# Side-chain requirements of a minibinder against a Saccharopolyspora erythraea anti-sigma factor antagonist

The target, an anti-sigma factor antagonist from Saccharopolyspora erythraea, has the sequence: MLANTPGTPQSETTRAPTGGVSGPTAGLPLRLRLDFTDPELAVLSASGELDALTTPALADLLWPRLMSKLSAIVVDLSGLRFLGVAGLELLVAANRYAQHRGIAFGVVNNTRTVDRALAAGGLDRTLVCYDSASEARAAVLTDGSGTSEAFVPQSRRAPVD

The starting design is a 79-residue minibinder: ELLPFKLAYFMIKMLKKALKKGKLSKEERKKLEQLIKAFEKKVKTIESLADVFDVFDEDMEKAGIDDDFLDRIFAAQAR

Co-folded model of the target and the binder:
């Protein structure tokens, strides 16, 4: 018995909070998470409120990614309950710089709160938006398709019960 | 509209954070300091987002900084 039996790790230690959480957001109204499951794609998730007080925390996490060699960046806003002008400005700036660097840039937006904020800021035609992180990942990893708006018919307009 | 100065301030802030982390060689630190000093002087005169990118790229080149340098600095910071 060559018992390389324990050579197969059984535990999915996906709950380790090390390295994957680097935002200074503990106890703040904004929570941030950075995910590198795909090695050339950074997924940055934000939940809570993105306003003038909290936007710097997102910027601190986002800009190093924009200055790295990545194929794509996705910012997942589906957890936001508020998106103010400061957050909108950061997203536009990040998108423009990503284009400058040749990094595919996508935004996940599947709530009415974020949808209204983007539309009010005139950004719904500037940012490439997807309804889900899986849609965004697929689009940005196939390259070039990140320029198309990821509109999923009726999926964002939940029927009124 | 988006203010070019806000973008430039974010970029300067990130560069200064990289200096303070203390993970740079003497040569890397010198180059980064040169970039920050040059870019800071121009921030108040930048009038468009395209100018921000052009000015930054020019200042990077003058400091001897390329994309590989940025990747080393900022990828290490994320870890």
């Amino acid at each position: 018995m060559l018992a390389n039996t324990p050579g197969t790790p059984q535990s999915e230690t996906t709950r380790a909070p090390t390295g994957g959480v680097s935002g200074p957001t503990a106890g703040l109204p904004l929570r941030l998470r950075l995910d590198f499951t795909d090695p050339e794609l950074a997924v940055l998730s934000a939940s809570g409120e993105l306003d003038a007080l909290t936007t710097p925390a997102l910027a601190d996490l986002l800009w190093p990614r924009l200055m790295s060699k990545l194929s794509a960046i996705v910012v997942d806003l589906s957890g936001l309950r508020f998106l103010g002008v400061a957050g909108l400005e950061l997203l536009v700036a990040a998108n423009r710089y990503a284009q400058h660097r040749g990094i595919a840039f996508g935004v996940v937006n599947n709530t009415r709160t974020v949808d209204r904020a983007l539309a009010a800021g005139g950004l719904d035609r500037t940012l490439v938006c997807y309804d889900s992180a899986s849609e965004a990942r697929a689009a940005v990893l196939t390259d070039g398709s990140g320029t198309s708006e990821a509109f999923v018919p009726q999926s964002r307009r939940a029927p009124v019960d | 509209e988006l203010l070019p100065f806000k973008l430039a301030y974010f970029m300067i802030k990130m560069l200064k954070k990289a200096l303070k982390k203390g993970k740079l060689s003497k040569e890397e630190r010198k180059k980064l300091e040169q970039l920050i000093k040059a870019f800071e002087k121009k921030v108040k005169t930048i009038e468009s987002l395209a100018d921000v990118f052009d000015v930054f790229d020019e200042d990077m080149e003058k400091a001897g900084i390329d994309d590989d340098f940025l990747d080393r600095i900022f990828a290490a910071q994320a870890r």

The site on the target is largely helical. One stretch runs from Thr55 to Met67, includes Asp60, Trp63 and Pro64, and leads into a loop bearing Ser68 and Lys69. Another runs from Glu89 to Arg101 and includes Ala93, Arg96, Tyr97 and His100. The binder meets these with helices 1, 3 and 4.

All structures and binding effects described here are computed, and none is measured. Each trial mutates the working design, the best so far, and is compared with it. Mutations always refer to binder residues.

## Trial 1. Phe74Gln

What Phe74Gln produces is weaker predicted binding, so it is not kept. In helix 4, the phenylalanine packs against target Pro64 and Met67 and makes a backbone hydrogen bond to Arg65. Glutamine retains Pro64 and bonds to the target backbone at Leu61, but the binder shifts and its Phe10 leaves target Trp63. A polar amide appears to be a poor substitute for nonpolar packing here.

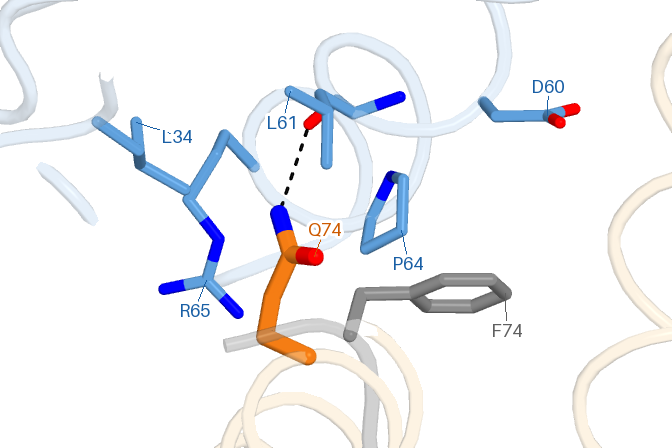
Phe74Gln near target Leu61, Pro64 and Arg65, with the old binder laid onto the new pose, the old side chain gray, the new one orange and target residues blue. Throughout, dashed lines are the polar contacts of just the one model drawn; some don't hold up in repeat predictions, and the text doesn't count them.

## Trial 2. Leu70Arg

Carrying Leu70Arg, the modelled complex appears less stable, and leucine stays. This helix 4 leucine only grazes target Met67. Arginine packs against it but brings a positive charge close to target Arg101. Repulsion is a likely cause, since the salt bridges from binder Asp67 and Asp68 to target Arg101 and Lys69 also disappear.

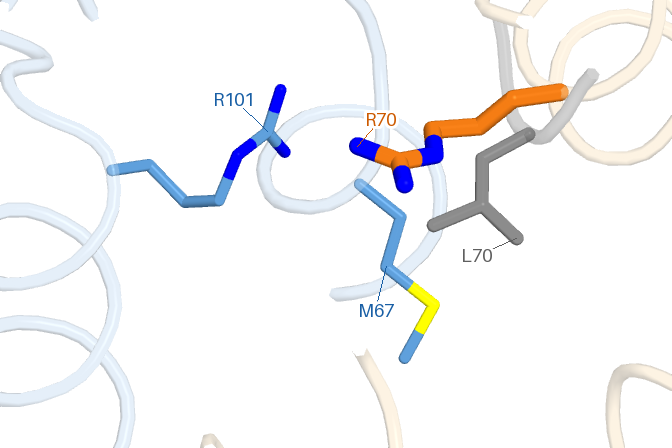
Leu70Arg beside target Met67 and Arg101.

## Trial 3. Phe10Trp

With Phe10Trp in place, the binder is predicted to bind better, and this becomes the working design. From helix 1, phenylalanine lies against target Ala59 and Trp63. Tryptophan preserves that packing and also reaches Leu90, suggesting that its larger ring fills hydrophobic space between the target's helices.

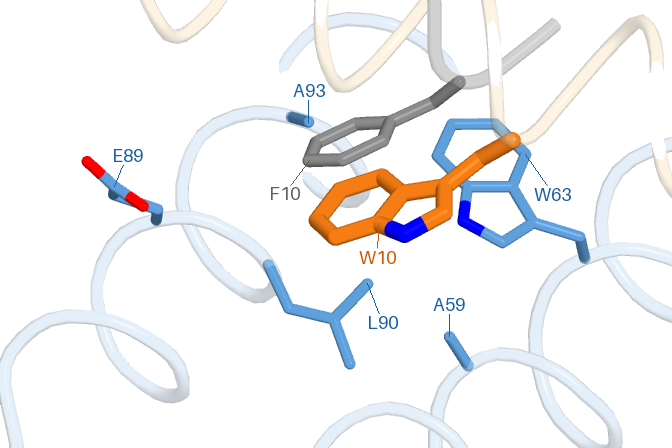
Phe10Trp among target Ala59, Trp63, Leu90 and Ala93.

## Trial 4. Leu49Asp

Leu49Asp produces much weaker predicted binding and is discarded. Leucine, in helix 3, rests on target Arg96, and aspartate keeps that contact while adding a salt bridge. The contacts alone do not explain the loss. Possibly the ion pair cannot repay the cost of stripping water from a carboxylate where a nonpolar group used to sit.

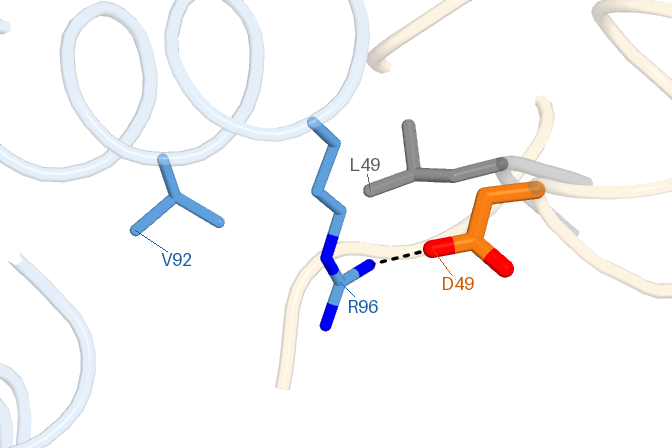
Leu49Asp beside target Val92 and Arg96.

## Trial 5. Met14Ile/Asp67Ser

The complex carrying Met14Ile/Asp67Ser is predicted to be less stable, and neither mutation is retained. Met14 in helix 1 spans target Trp63, Pro64 and Met67, whereas the shorter, branched isoleucine reaches only Pro64. In helix 4, serine gives up the aspartate's salt bridge to target Arg101. Binder Met11 also loses target Tyr97. Either mutation could be responsible.

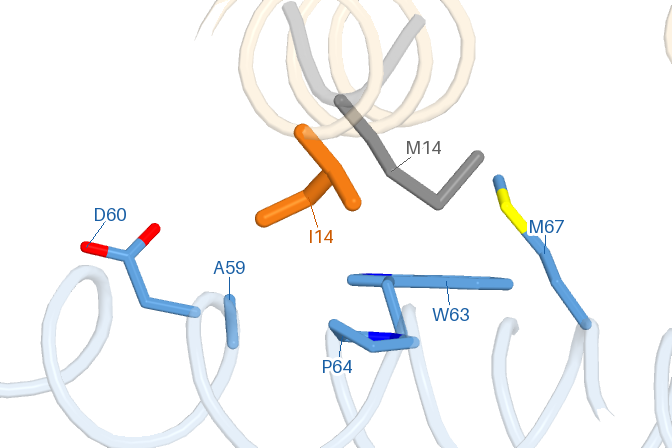
Met14Ile near target Trp63, Pro64 and Met67.

## Trial 6. Asp71Gln

With Asp71Gln, the binder is expected to bind less well, so aspartate remains. Both side chains lie against target Ser68 and Lys69 from helix 4, but only aspartate hydrogen-bonds to the Lys69 backbone. Binder Met11 again loses target Tyr97. A short carboxylate seems to suit this loop better than a longer, neutral amide.

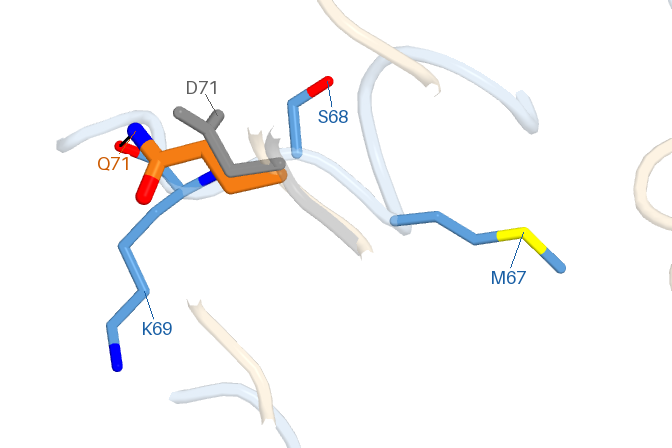
Asp71Gln beside target Ser68 and Lys69.

## Trial 7. Leu7Met/Lys21Tyr

What Leu7Met/Lys21Tyr yields is tighter predicted binding, and both mutations are carried forward. Methionine keeps the leucine's packing on target Trp63 and Ala93 and extends to Tyr97, while binder Met11 gains Trp63. Position 21, also in helix 1, has no lasting target contact as either residue. The flexible methionine is thus the likelier contributor, although it is never tested alone.

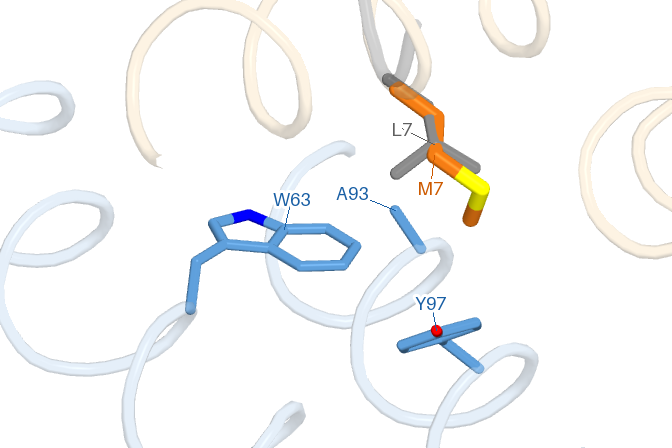
Leu7Met among target Trp63, Ala93 and Tyr97.

## Trial 8. Lys6Gln/Asp67Glu

Carrying Lys6Gln/Asp67Glu, the modelled complex appears about as stable as that of the working design, which is unchanged. Glutamine in helix 1 forfeits the lysine's salt bridge to target Glu89, and glutamate only brushes Arg101, to which the aspartate was bridged. Binder Gln77 gains a hydrogen bond to target Arg65. This may compensate, or the lost ion pairs may contribute little.

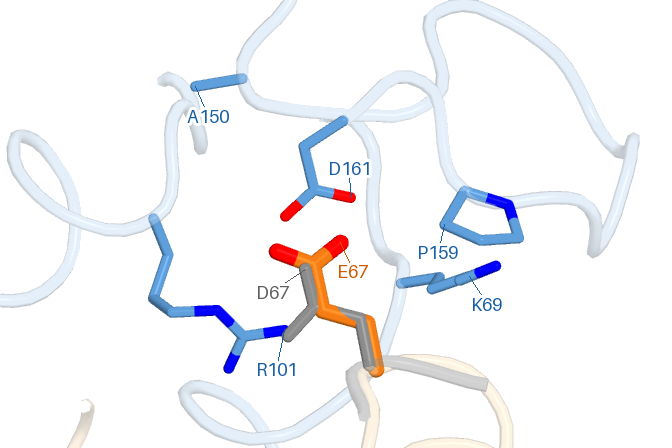
Asp67Glu near target Lys69 and Arg101, with the old binder laid onto the new pose.

## Trial 9. Phe53Ile

With Phe53Ile in place, the binder is predicted to bind more strongly, and the mutation joins the working design. Isoleucine in helix 3 packs against target Arg96, Tyr97 and His100, just as phenylalanine does, so these contacts leave the gain unexplained. The smaller side chain may let the binder settle more snugly, as binder Leu70 now packs against target Met67.

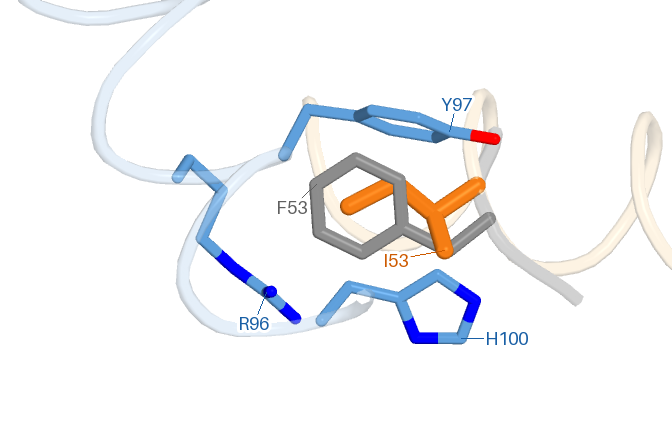
Phe53Ile against target Arg96, Tyr97 and His100.

## Trial 10. Met14Gln/Ala78Asp

Met14Gln/Ala78Asp leaves predicted binding essentially unaltered and is not adopted. Glutamine trades packing on target Trp63 and Met67 for a hydrogen bond to Asp60, which loses its salt bridge to binder Lys17. In the binder's terminal loop, aspartate packs on target Phe36, which alanine only skims, and pairs with Arg65, while binder Phe74 loses its backbone bond to that arginine. Gains and losses seem to cancel.

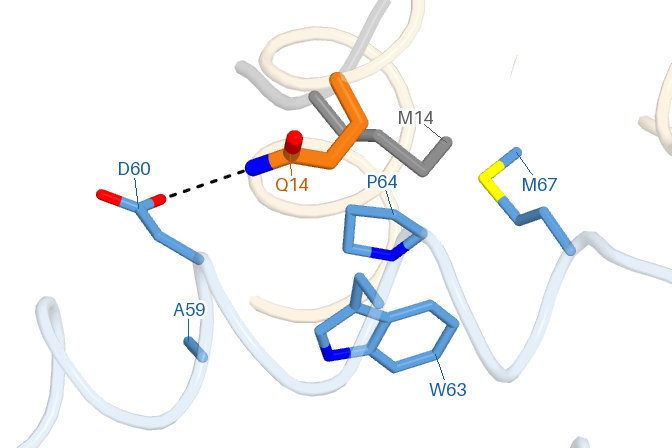
Met14Gln near target Asp60, Trp63, Pro64 and Met67.

## Trial 11. Asp59Ser/Asp67Glu

The complex carrying Asp59Ser/Asp67Glu is predicted to be about as stable, and the working design stands. Binder position 59, in helix 3, makes no persistent target contact before or after. Glutamate at binder position 67 this time keeps the salt bridge to target Arg101 and packs against it, suggesting that either acid can serve.

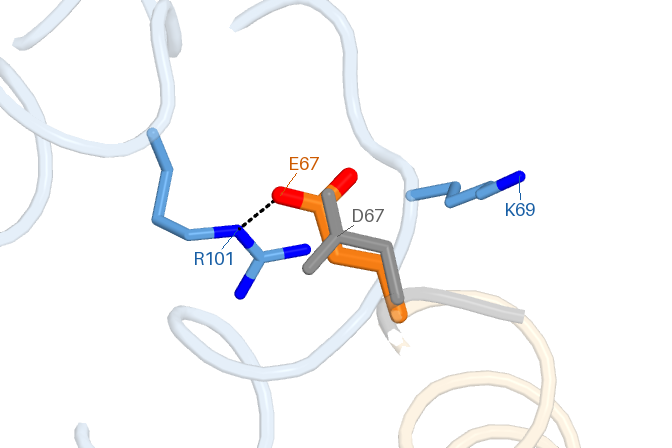
Asp67Glu beside target Lys69 and Arg101.

## Trial 12. Ala75Gly

With Ala75Gly, the binder is expected to bind about equally well, and alanine is left in place. This loop residue only grazes target Arg65 and Ser68, and glycine still grazes Ser68. The methyl group appears to add little at the rim of the interface.

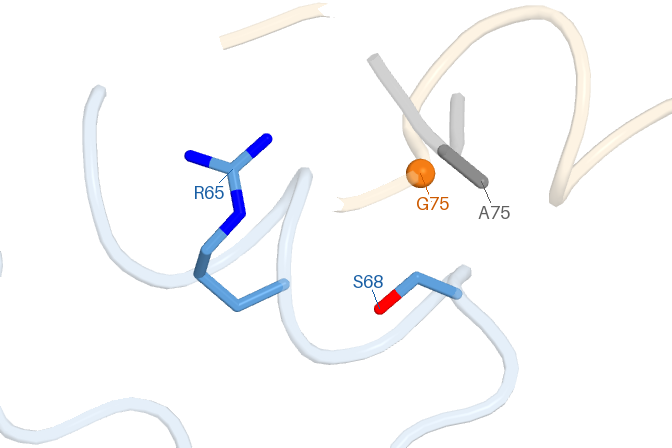
Ala75Gly near target Arg65 and Ser68.

## Trial 13. Phe74Gln

What Phe74Gln produces in the present working design is far weaker predicted binding, and it is again rejected. Glutamine leaves target Met67, packs on Leu34, Pro64 and Arg65, and hydrogen-bonds to Arg65 and the Leu61 backbone. The binder moves once more. Its Asp57 gains a salt bridge to target Arg101, but its Lys13, Asp67 and Asp68 lose theirs. The amide seems to find polar partners at the expense of the wider interface.

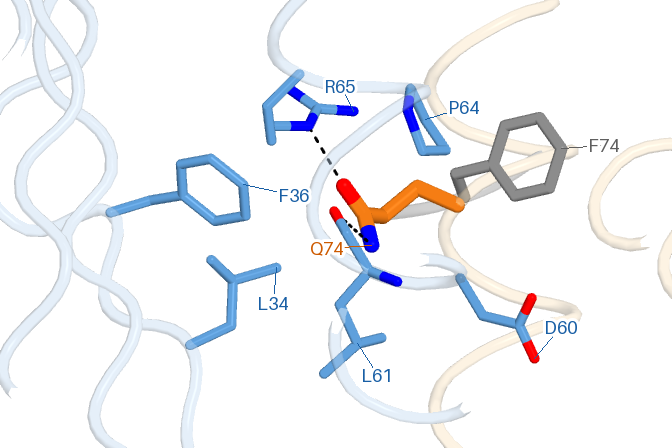
Phe74Gln near target Leu34, Leu61, Pro64 and Arg65, with the old binder laid onto the new pose.

## Trial 14. Leu3Lys/Ile53Thr

Carrying Leu3Lys/Ile53Thr, the modelled complex appears much less stable, and both mutations are dropped. Leu3 in helix 1 packs against target Glu89 and Val92, whereas lysine finds no stable partner, despite the nearby acid. Threonine keeps target Tyr97 and His100 but loses Arg96. Binder Leu2 moves onto target Val92 and Ala93, apparently without making up for the lost hydrophobic packing. The effects of the two mutations cannot be separated.

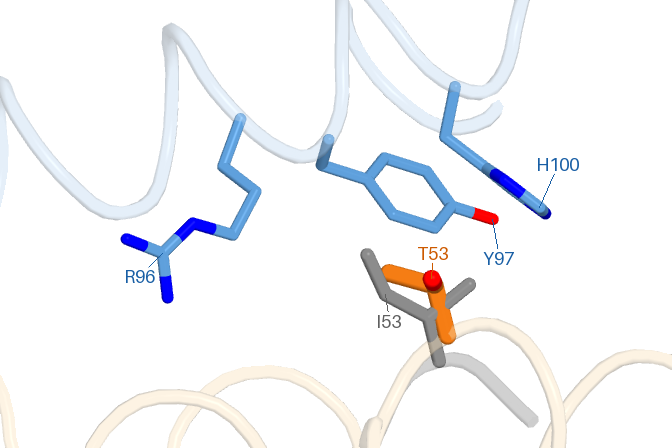
Ile53Thr beside target Arg96, Tyr97 and His100.

## Trial 15. Lys6Asp

With Lys6Asp in place, the binder is predicted to bind far worse, so lysine stays. Its salt bridge to target Glu89 gives way to neighbouring negative charges, and binder Leu70 and Phe74 also lose contacts. Because neutral glutamine is tolerated here in trial 8, albeit alongside another mutation, repulsion probably matters more than the missing bridge.

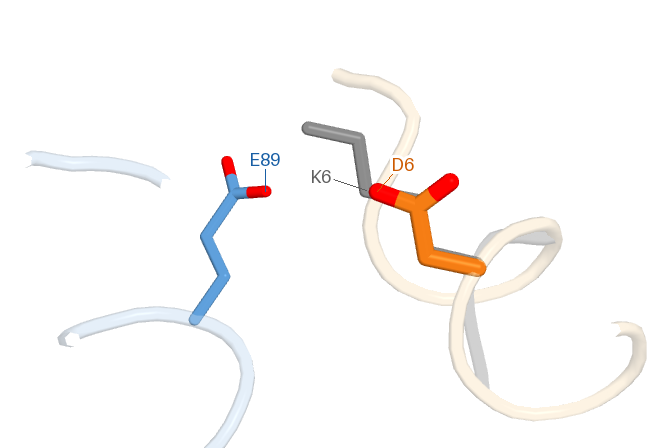
Lys6Asp beside target Glu89.

## Trial 16. Leu70Met

Leu70Met produces little change in predicted binding and is not kept. Leucine packs against target Met67, while methionine makes only glancing contact. Together with the arginine result, this suggests that close packing matters less here than keeping positive charge away from target Arg101.

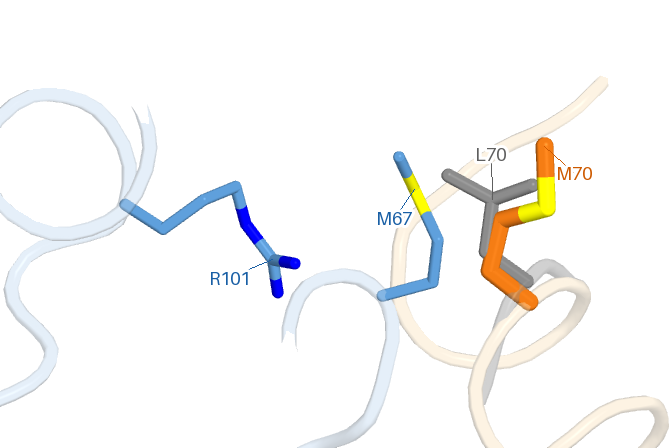
Leu70Met near target Met67 and Arg101.

## Trial 17. Met14Gln

The complex carrying Met14Gln alone is predicted to be about as stable, and methionine is retained. Glutamine again keeps target Pro64, leaves Trp63 and Met67, and hydrogen-bonds to Asp60, while binder Lys17 loses its salt bridge there. Binder Leu70 also slips off target Met67. The new bond may offset these losses, an option that isoleucine lacks.

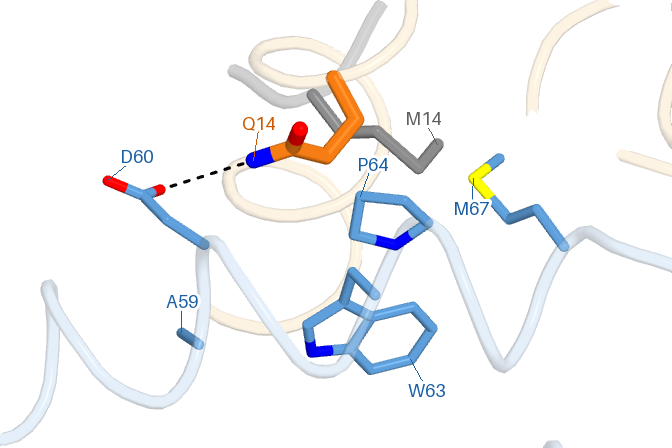
Met14Gln beside target Asp60, Trp63, Pro64 and Met67.

## Trial 18. Met11Tyr/Asp68Ala

With Met11Tyr/Asp68Ala, the binder is expected to bind far worse, and the pair is discarded. In the working design, Met11 of helix 1 packs against target Trp63 and Tyr97, and Asp68 of helix 4 bridges to target Lys69. The variant cannot be placed reliably on the target, so its contacts are unknown. A rigid tyrosine might crowd the target's aromatic residues, and alanine cannot form the salt bridge, but neither explanation is established.

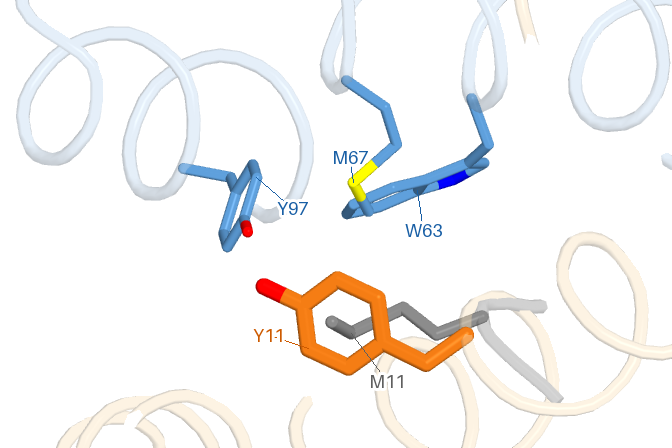
Met11Tyr near target Trp63, Met67 and Tyr97, with the variant laid onto the earlier design's pose.

## Trial 19. Met14Gln/Phe74Met

What Met14Gln/Phe74Met yields is roughly unaltered predicted binding, so the working design stands. Gln14 here keeps the methionine's packing on target Trp63, Pro64 and Met67, although binder Lys17 again loses its salt bridge. Met74 preserves the phenylalanine's packing on target Pro64 and Met67, and the backbone bond to Arg65 passes to binder Ala78. Position 74 therefore seems to need hydrophobic character more than an aromatic ring.

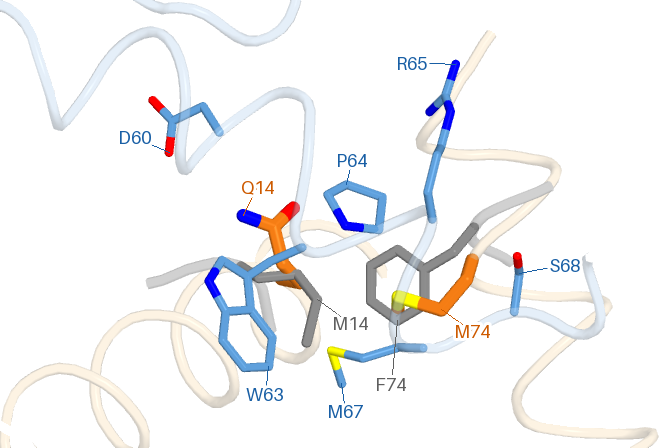
Met14Gln/Phe74Met near target Trp63, Pro64, Arg65 and Met67.

## The final design and what the target favors

The best design is that of trial 9, which carries Leu7Met/Phe10Trp/Lys21Tyr/Phe53Ile. It is predicted to bind far better than the starting design, and its interface is modelled with confidence.

Its sequence is: ELLPFKMAYWMIKMLKKALKYGKLSKEERKKLEQLIKAFEKKVKTIESLADVIDVFDEDMEKAGIDDDFLDRIFAAQAR

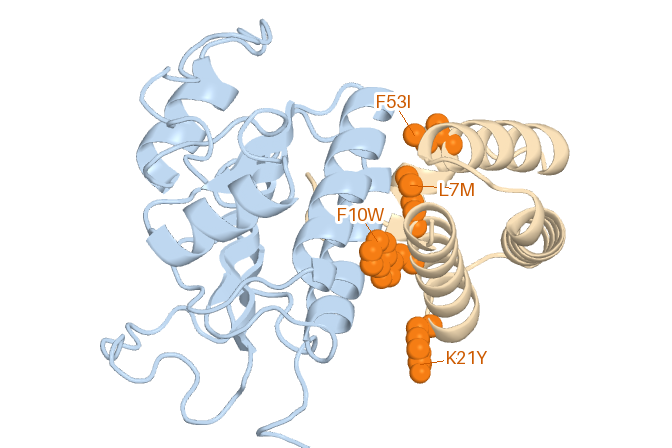
The final complex, with the target pale blue, the binder pale orange and the side chains that differ from the start as orange spheres.

The predictions favor a hydrophobic face on binder helix 1 around target Trp63, with tryptophan at position 10 reaching Leu90 and methionines at 7 and 11 reaching Tyr97. Position 14 accepts methionine or glutamine, both long and unbranched. On helix 3, they favor leucine at 49 and isoleucine at 53 against target Arg96 and its neighbours. On helix 4, position 74 calls for a sizeable nonpolar side chain, phenylalanine or probably methionine, over target Pro64 and Met67.

Around this core, the modelled interface pairs binder Lys6 and Lys13 with target Glu89 and Asp60, and binder Asp67, Asp68 and Asp71 with target Arg101 and the Lys69 loop. Some salt bridges can be lost at little predicted cost, but Asp71 is preferred to glutamine. The predictions disfavor like charges, namely aspartate at binder position 6 and arginine at 70. They also disfavor aspartate at 49 and glutamine at 74, where replacing a hydrophobic side chain weakens computed binding even though new polar bonds form.